# A minibinder against a Lactobacillaceae protein-tyrosine-phosphatase

The starting design was a 91-residue minibinder that lay against a protein-tyrosine-phosphatase from Lactobacillaceae, mainly through its first two helices and the loop joining them. All structures here were computed, and each change in binding reflects how a structure prediction model scored that variant's interface, not a measurement.

Target sequence: MVDCKINPNAVRTKKISFLERNAQIIAEPQRLYKLVEDGGLAQVTATSLVGTFGDQVQRTAKEFVKCGLVQVVASDAHTLKNRGFAMTKAYEVLNEMNSKYPERFATNARDLLNGEQIDTGEIVMPRKQRKH

Starting binder: SLNRARFAVRNLFLMLPGKYALPVLRMILKGKNLSKKDIKEILEEAVKIVKKAAKGKSSYSISKKEAKEYLSAIKSVAKEFGIEVDFSDDN

Modelled complex:
């Protein structure tokens, strides 16, 4: 039930959010690789990229970005006032990782919101991130 | 379709920073064969969403700078469609 495949032409909803916080995905990140290889789409939470949920979650989120396994950044639906800047900071993190990532992720978000197909491009098998 | 356009505009603020909002908003609305009345209603709802978020009266908040970027995008799209939308000052 929690592991649903999402139609690549459909708008992705809450069911694919928080994958980088899923204990099974953190422990066996190749599970996300298989989901995306099978045509699934995934989003990464802005607060995960900026480190709010700790280093292991942040490293996992960054690894998924580098491996092409997440296509959009999304806000956590349960925001606090201080979290209002997380999307901007997340795009700053993306830019620091690779200067082409901000436009790529914005284009993917545009296509997802507009009901268009997102090309996942090349994907790479991710490495497990250590807890420490 | 109207429902898809309405959904996309409502969710734009959860998936994009403000500086990327204008081209995305334009694309969502331009290609949908929407009436001016429908576009006006969508844009007025978007203004309300941004103002609530900027005032901290929403389930998420944005900075005043980011709110100005979203509102500027809405103003530009409203002008492109020849639509009058109320944009009372937000500080």
């Amino acid at each position: 039930m929690v592991d649903c495949k999402i139609n690549p032409n459909a708008v992705r909803t809450k069911k694919i959010s928080f994958l980088e916080r899923n204990a099974q995905i953190i422990a066996e990140p190749q599970r996300l690789y298989k989901l995306v290889e099978d045509g699934g789409l995934a989003q990464v939470t802005a607060t995960s990229l900026v480190g709010t949920f700790g280093d292991q979650v942040q490293r996992t989120a960054k690894e998924f970005v580098k491996c092409g396994l997440v296509q959009v950044v999304a806000s956590d639906a349960h925001t606090l006032k201080n979290r209002g800047f997380a999307m901007t900071k997340a795009y700053e993190v993306l830019n620091e990782m690779n200067s082409k990532y901000p436009e790529r992720f914005a284009t993917n978000a545009r296509d997802l919101l507009n009901g268009e197909q997102i090309d996942t491009g090349e994907i790479v098998m991710p490495r497990k991130q250590r807890k420490h | 379709s109207l429902n898809r356009a309405r959904f996309a505009v409502r969710n734009l603020f959860l998936m994009l920073p403000g500086k990327y909002a204008l081209p995305v908003l334009r694309m969502i609305l331009k290609g949908k064969n929407l009436s001016k009345k429908d576009i006006k209603e969508i844009l007025e709802e978007a203004v309300k969403i941004v103002k609530k978020a900027a005032k901290g009266k929403s389930s998420y908040s944005i900075s005043k700078k980011e709110a100005k970027e979203y509102l500027s995008a809405i103003k530009s799209v409203a002008k492109e469609f020849g639509i009058e939308v109320d944009f009372s000052d937000d500080n």

On binder helix 1, A8 rested on target L113, M15 lay against target V72, L112 and L113, and L14 made a backbone-to-backbone hydrogen bond with target S75. In the binder's connecting loop, L16 touched target A106 and A109, and P17 met target M87 and Y91. Binder helix 2 set Y20 against target Y91, P102 and A106, and V24 and M27 against target R110. Farther along the binder, K32 hydrogen-bonded to target N114 and S63 touched target F85.

Each mutant was built on the baseline, meaning the best design up to that point, and compared with it.

## The edge at target N114

The first mutant combined K32N and E66S. Binder K32 had hydrogen-bonded to target N114, while E66 had only grazed target G84 and T88. Computed binding stayed about level, and the baseline was kept. N32 still bonded to target N114, suggesting that a neutral amide could stand in for lysine. Elsewhere, binder L16 traded target A106 and A109 for Y91, among other small rearrangements.

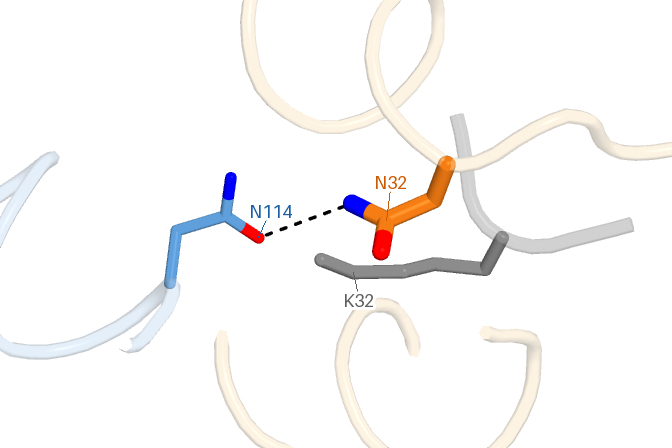
K32N beside target N114, with the old side chain in gray, the new one in orange and target residues in blue. Throughout, dashed lines are the polar contacts of just the one model drawn; a bond that most other predictions lack is treated as absent in the text.

K32F put an aromatic ring in place of the same hydrogen-bonding lysine. It was predicted to weaken binding greatly. F32 found no stable partner, and binder A8 lost its contact with target L113. A large ring with no polar group probably suited this polar edge poorly.

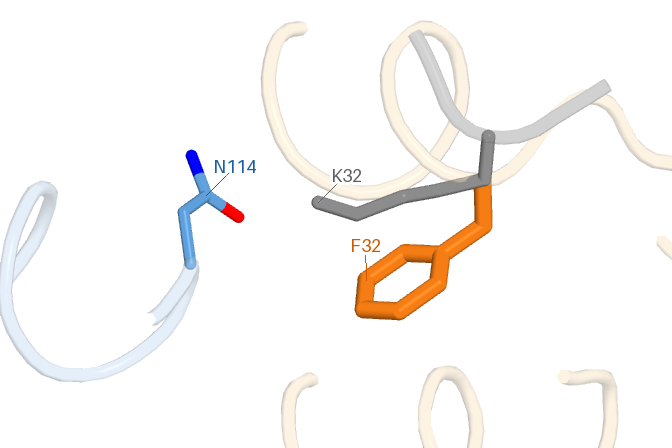
K32F shown with target N114.

R4F and K32R changed two binder residues near target N114, which R4 had brushed and K32 had bonded to. The mutant was about equal by the score and was not adopted. R32 bonded to N114, including its backbone, and F4 lay against target N7 and N114. Binder L12 gained contact with target L113 as A8 lost it. The added contacts brought no net benefit.

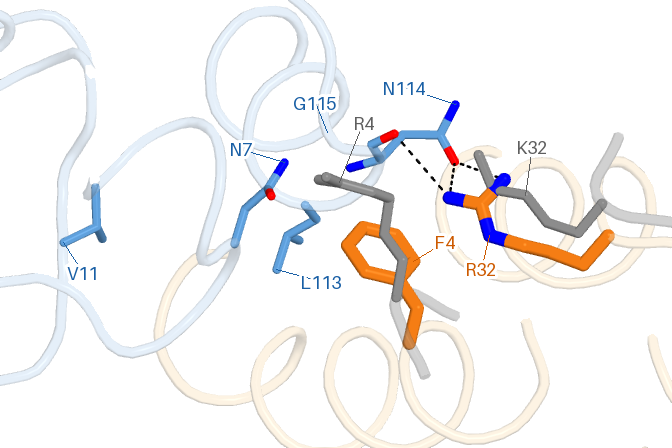
R4F and K32R near target N7, L113, N114 and G115.

## The central face, from target M87 to L113

Y20I and V24W altered binder helix 2, where Y20 had covered target Y91, P102 and A106, and V24 had met target R110. Computed binding fell steeply, and the model could no longer place the binder with confidence. Removing a broad ring may have left a gap, or tryptophan may have crowded the helix, but the two effects could not be separated.

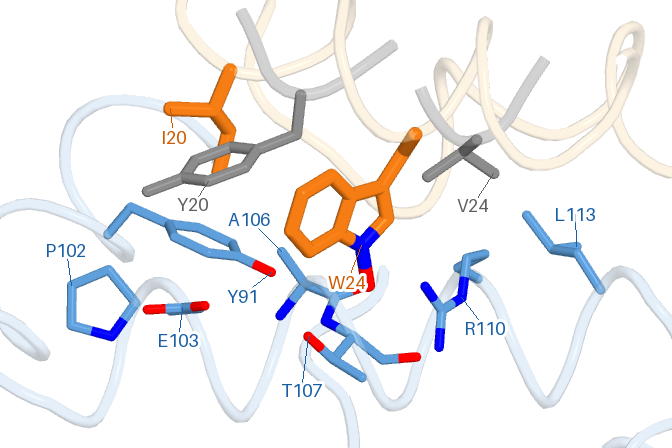
Y20I and V24W with target Y91, P102, A106 and R110.

L14W and L16Y enlarged two binder leucines, the first lying on target S75 and the second on target A106 and A109. This mutant was far inferior by the score and had no reliable binding pose. One plausible reading was that the surfaces already fitted too closely to admit one or both rings.

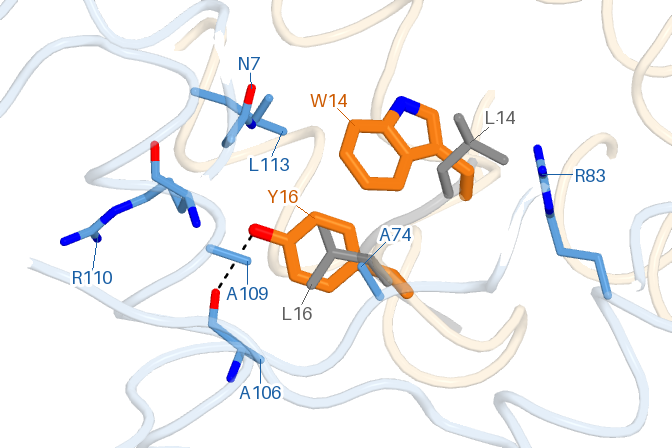
L14W and L16Y with target A74, R83, A106 and A109.

M15R brought a charge to the binder position that had rested on target V72, L112 and L113. The mutation was predicted to weaken binding sharply. R15 hydrogen-bonded to target Q43 and still touched both leucines, but it left V72, and the bond from binder K32 to target N114 disappeared. The new hydrogen bond probably could not repay the cost of placing a charge in a largely nonpolar patch.

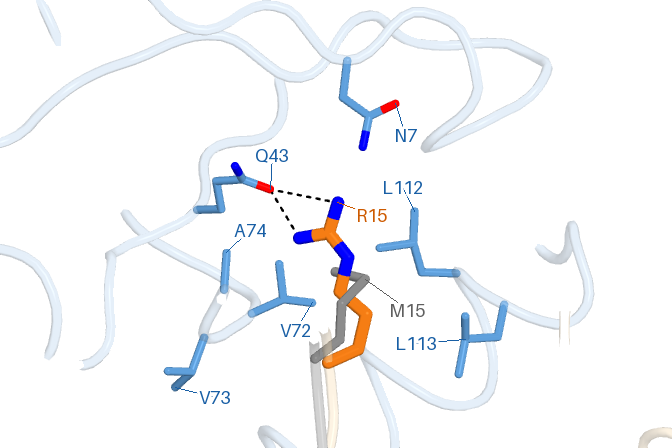
M15R among target Q43, V72, L112 and L113.

In the next mutant, M27Q replaced the methionine lying on target R110, and K32Y replaced the lysine bonded to target N114. Computed binding went down. Q27 kept the R110 contact and binder I28 gained one with target L113, but Y32 merely skimmed L113 and made no bond to N114. Given the result with K32F, the aromatic ring was the likelier cause, although it was not tested alone.

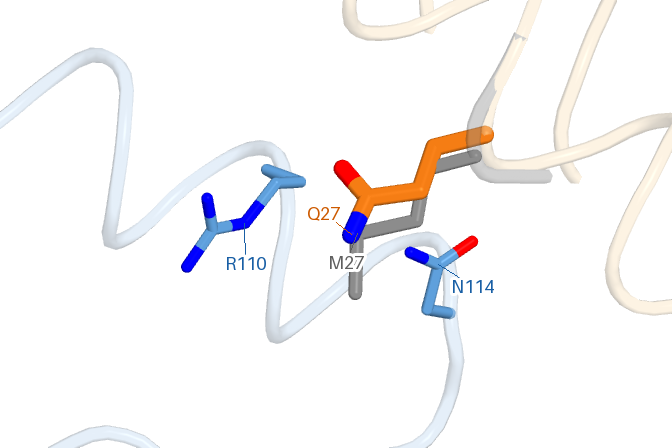
M27Q with target R110 and N114.

P17Y changed the binder's loop proline, which had nestled against target M87 and Y91. It proved much inferior by the score, and no trustworthy pose emerged. Proline is compact and restricts the backbone, so tyrosine may have both overfilled the site and loosened the turn between the helices.

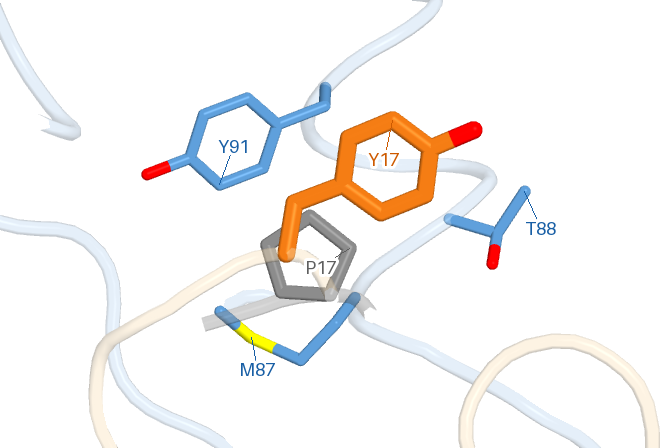
P17Y with target M87, T88 and Y91.

A8I and P17F enlarged the alanine on target L113 and the proline on target M87 and Y91. The pair was predicted to weaken binding severely, again leaving the binder's placement uncertain. The result fitted the idea that binder position 17 lacked room for an aromatic ring, though A8I could also have contributed.

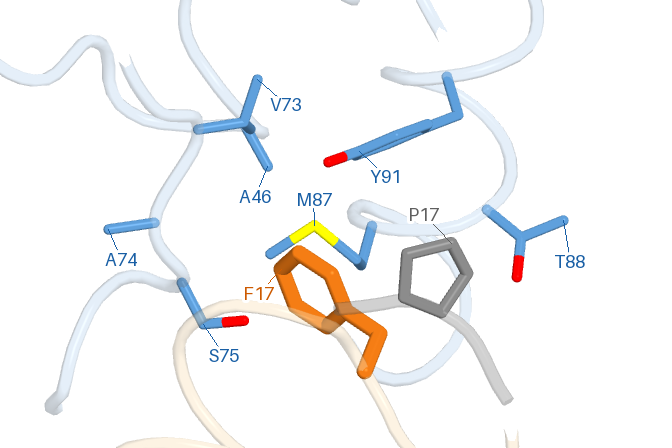
P17F, with the mutant laid onto the baseline's pose, near target S75, M87, T88 and Y91.

## The target's S75 loop and the neighboring leucines

L14M and P17V changed the leucine bonded through its backbone to target S75 and the proline on target M87 and Y91. Computed binding dropped. V17 retained both of proline's partners, while M14 kept the backbone bond and shifted its packing from S75 to target A77. With so much preserved, the contacts explained little; the loss of proline's rigidity was one possibility.

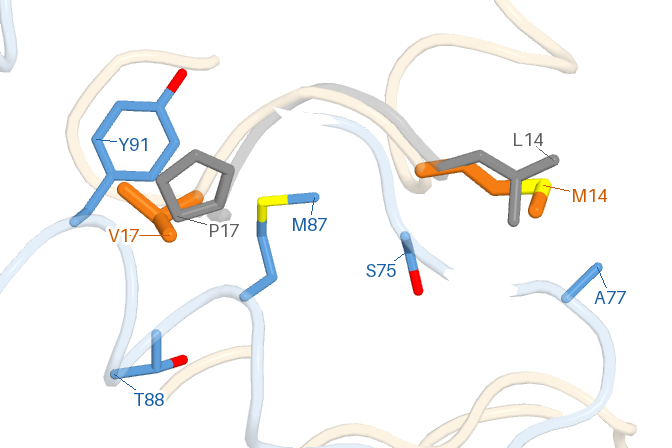
L14M and P17V with target S75, A77, M87 and Y91.

L14N came together with S59P. Binder L14 had packed against and bonded to target S75, and S59 had lightly touched target A77, H78 and T79. This mutant was predicted to strengthen binding and became the baseline. N14 kept the backbone bond without the packing, P59 grazed target L80, and binder S63 left target F85. The contacts did not account for the gain, but they suggested that position 14 needed no hydrophobic side chain.

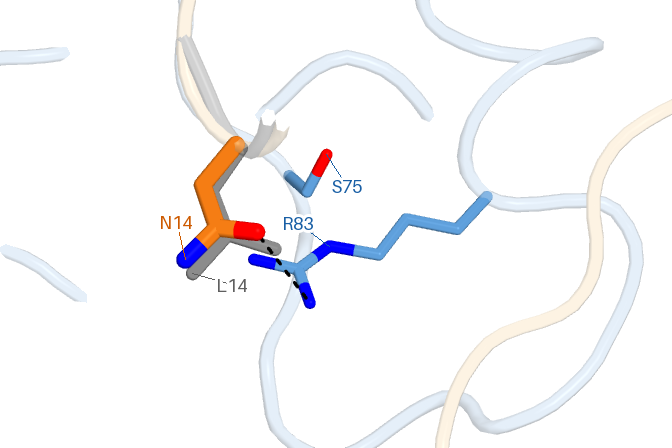
L14N with target S75 and R83.

M15K and Y60F replaced the methionine on target V72, L112 and L113 and a tyrosine just reaching target L80. The result was inferior by the score. K15 bonded to target Q43 but, of the nonpolar partners, held only L112, while F60 brushed target R83. As with arginine, a positive charge at binder position 15 seemed a poor exchange for hydrophobic packing.

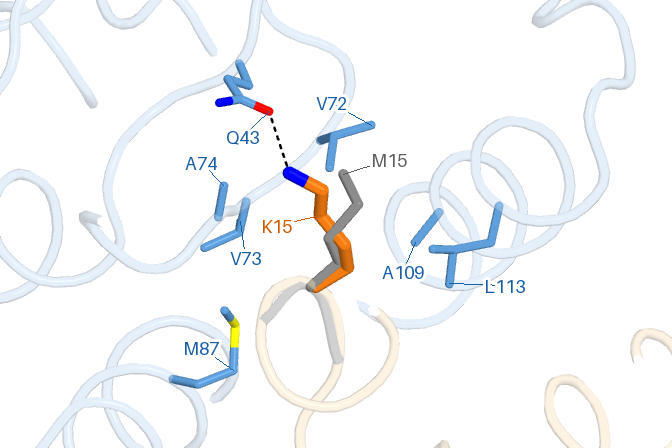
M15K among target Q43, V72, A74 and L113.

L12I and I28H changed two binder residues at the margin of target L113; I28 had also skimmed target N114. Computed binding went down a long way. H28 packed against L113 and binder N14 gained a hydrogen bond to target S75, but the binder shifted, pulling A8 off L113 and breaking the bond from K32 to N114. The original residues may have helped hold the binder's helices in position.

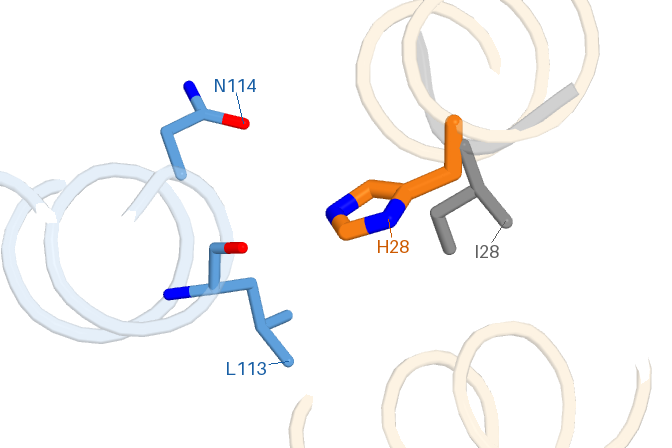
I28H near target L113 and N114, with the baseline binder laid onto the new pose.

M15Y and Y60I again changed the methionine on target V72, L112 and L113 and the tyrosine near target L80. The mutant was superior by the score, and both mutations were carried forward. Y15 lay against target A74, L112 and L113, whereas I60 had no lasting contact. An uncharged ring could plausibly cover this patch well, although its effect was not isolated from that of Y60I.

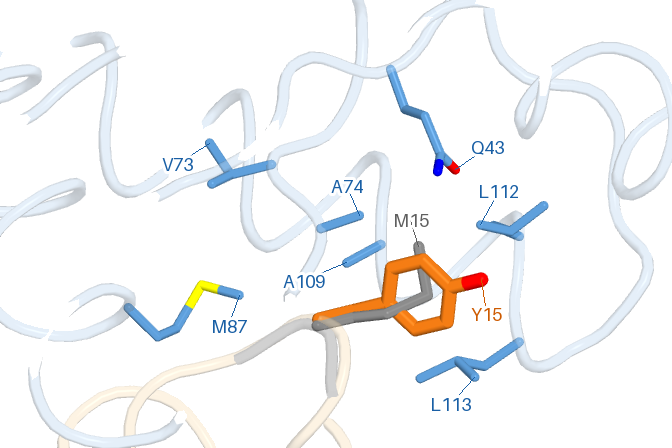
M15Y among target Q43, A74, L112 and L113.

## The rim of the interface

I62Q made a binder loop residue polar where it had only just reached target G84. It was predicted to weaken binding. Q62 gained contact with target K89, which did not explain the decline; isoleucine may have been supporting the binder's own loop.

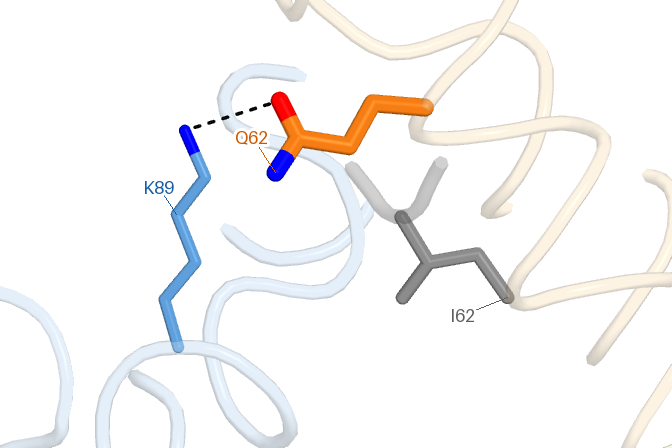
I62Q beside target K89, with the baseline binder laid onto the new pose.

F13L shrank a side chain on binder helix 1 that had made only glancing contact with target S75. Computed binding went up, and this mutant became the baseline. L13 lightly touched target S75 and M87. Such faint contacts offered no clear explanation, though the smaller side chain may have let the helix settle better.

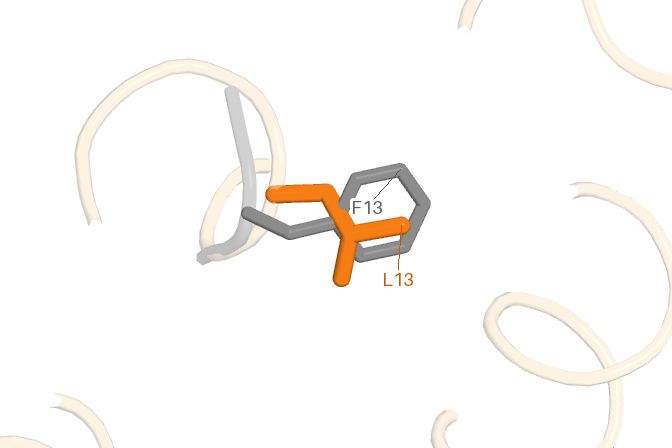
F13L, with no target residue close enough to be drawn.

A8R and N11R placed two arginines on binder helix 1, where A8 had rested on target L113 and N11 had brushed it. The mutant was inferior by the score. R8 packed against target L113 and N114 and bonded to their backbone, while R11 stayed marginal. However, binder R4, which by then packed on N114, lost that contact, and K32 lost its bond. The long side chain at position 8 appeared to displace existing partners.

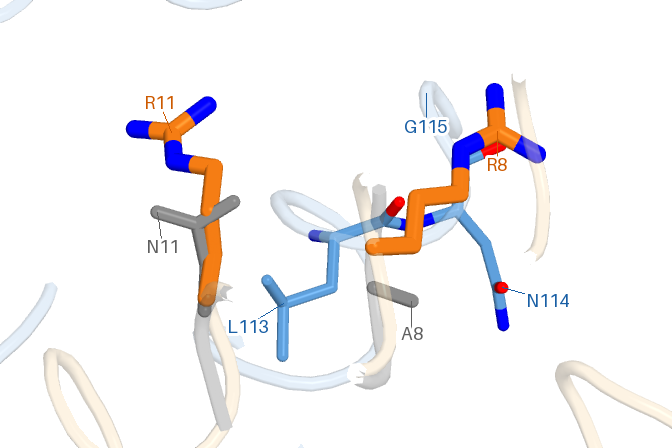
A8R and N11R with target L113, N114 and G115.

R4S and S61W shortened the arginine lying on target N114 and enlarged a serine that had skimmed target R83 and G84. Together they were predicted to weaken binding. S4 lost steady contact with the target, and W61 only brushed target K81, R83, G84 and F85. The large ring apparently found no snug site to offset the lost packing.

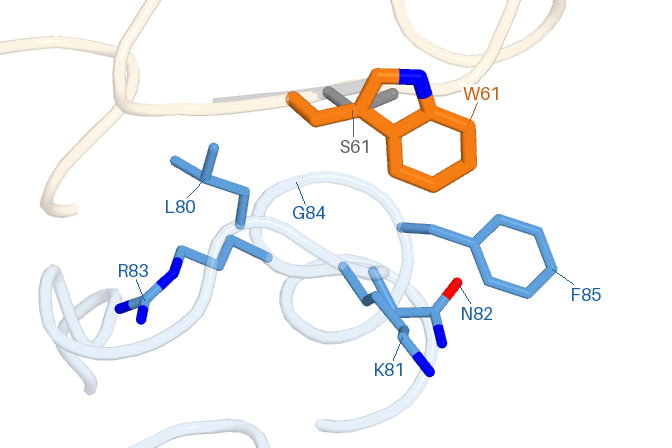
S61W beside target K81, R83, G84 and F85.

M27S and K32Q replaced the methionine on target R110 and the lysine bonded to target N114. Computed binding was essentially unchanged, so the baseline stood. S27 still touched R110, and Q32 only grazed N114. Position 27 therefore seemed tolerant, and polar character at position 32 may have mattered more than the hydrogen bond itself.

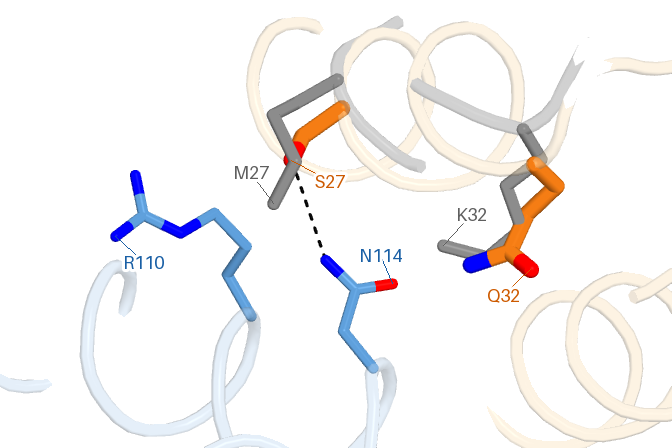
M27S and K32Q with target R110 and N114.

## The assembled interface

The best design carried F13L, L14N, M15Y, S59P and Y60I. It was far superior to the start by the score, and its interface was predicted with confidence.

Best design: SLNRARFAVRNLLNYLPGKYALPVLRMILKGKNLSKKDIKEILEEAVKIVKKAAKGKSPISISKKEAKEYLSAIKSVAKEFGIEVDFSDDN

Binder Y15 now covered target V72, A74, L112 and L113, and the original contacts of L16, P17, Y20, V24, M27 and K32 were all present. In addition, binder R4 lay on target N114, F7 joined A8 on target L113, and E66 hydrogen-bonded to target T88.

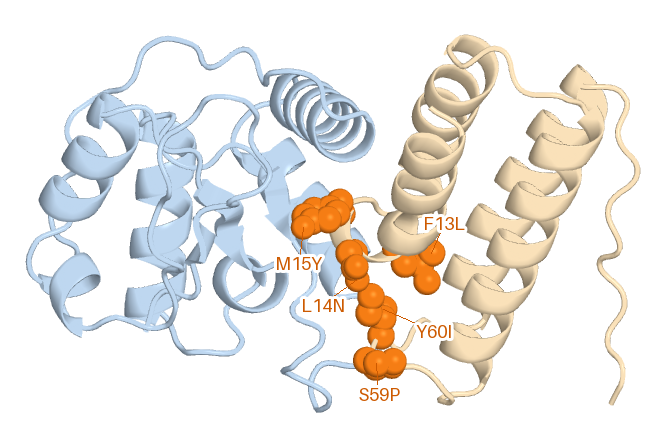
The whole complex, with the target in pale blue, the binder in pale orange and the side chains that differ from the start as orange spheres.

## What this target asked of a binder

The predictions favored a close-fitting, largely nonpolar center. At binder position 15, they preferred an uncharged side chain on the target patch around L112 and L113, with tyrosine in the best design; arginine and lysine fared poorly despite reaching target Q43. They favored proline at 17 against target M87 and Y91, and leucine over phenylalanine at 13. Binder A8, L16, Y20 and V24 were best left alone, although each was changed only alongside another residue.

Around that center, the predictions favored a backbone hydrogen bond from binder position 14 to target S75, for which asparagine sufficed, and a polar residue at 32 facing target N114. Position 27, against target R110, accepted even serine. The changes to avoid were aromatic rings at 17 or 32, positive charge at 15, glutamine in place of I62, and new contacts that came at the expense of those already made with target L113 and N114.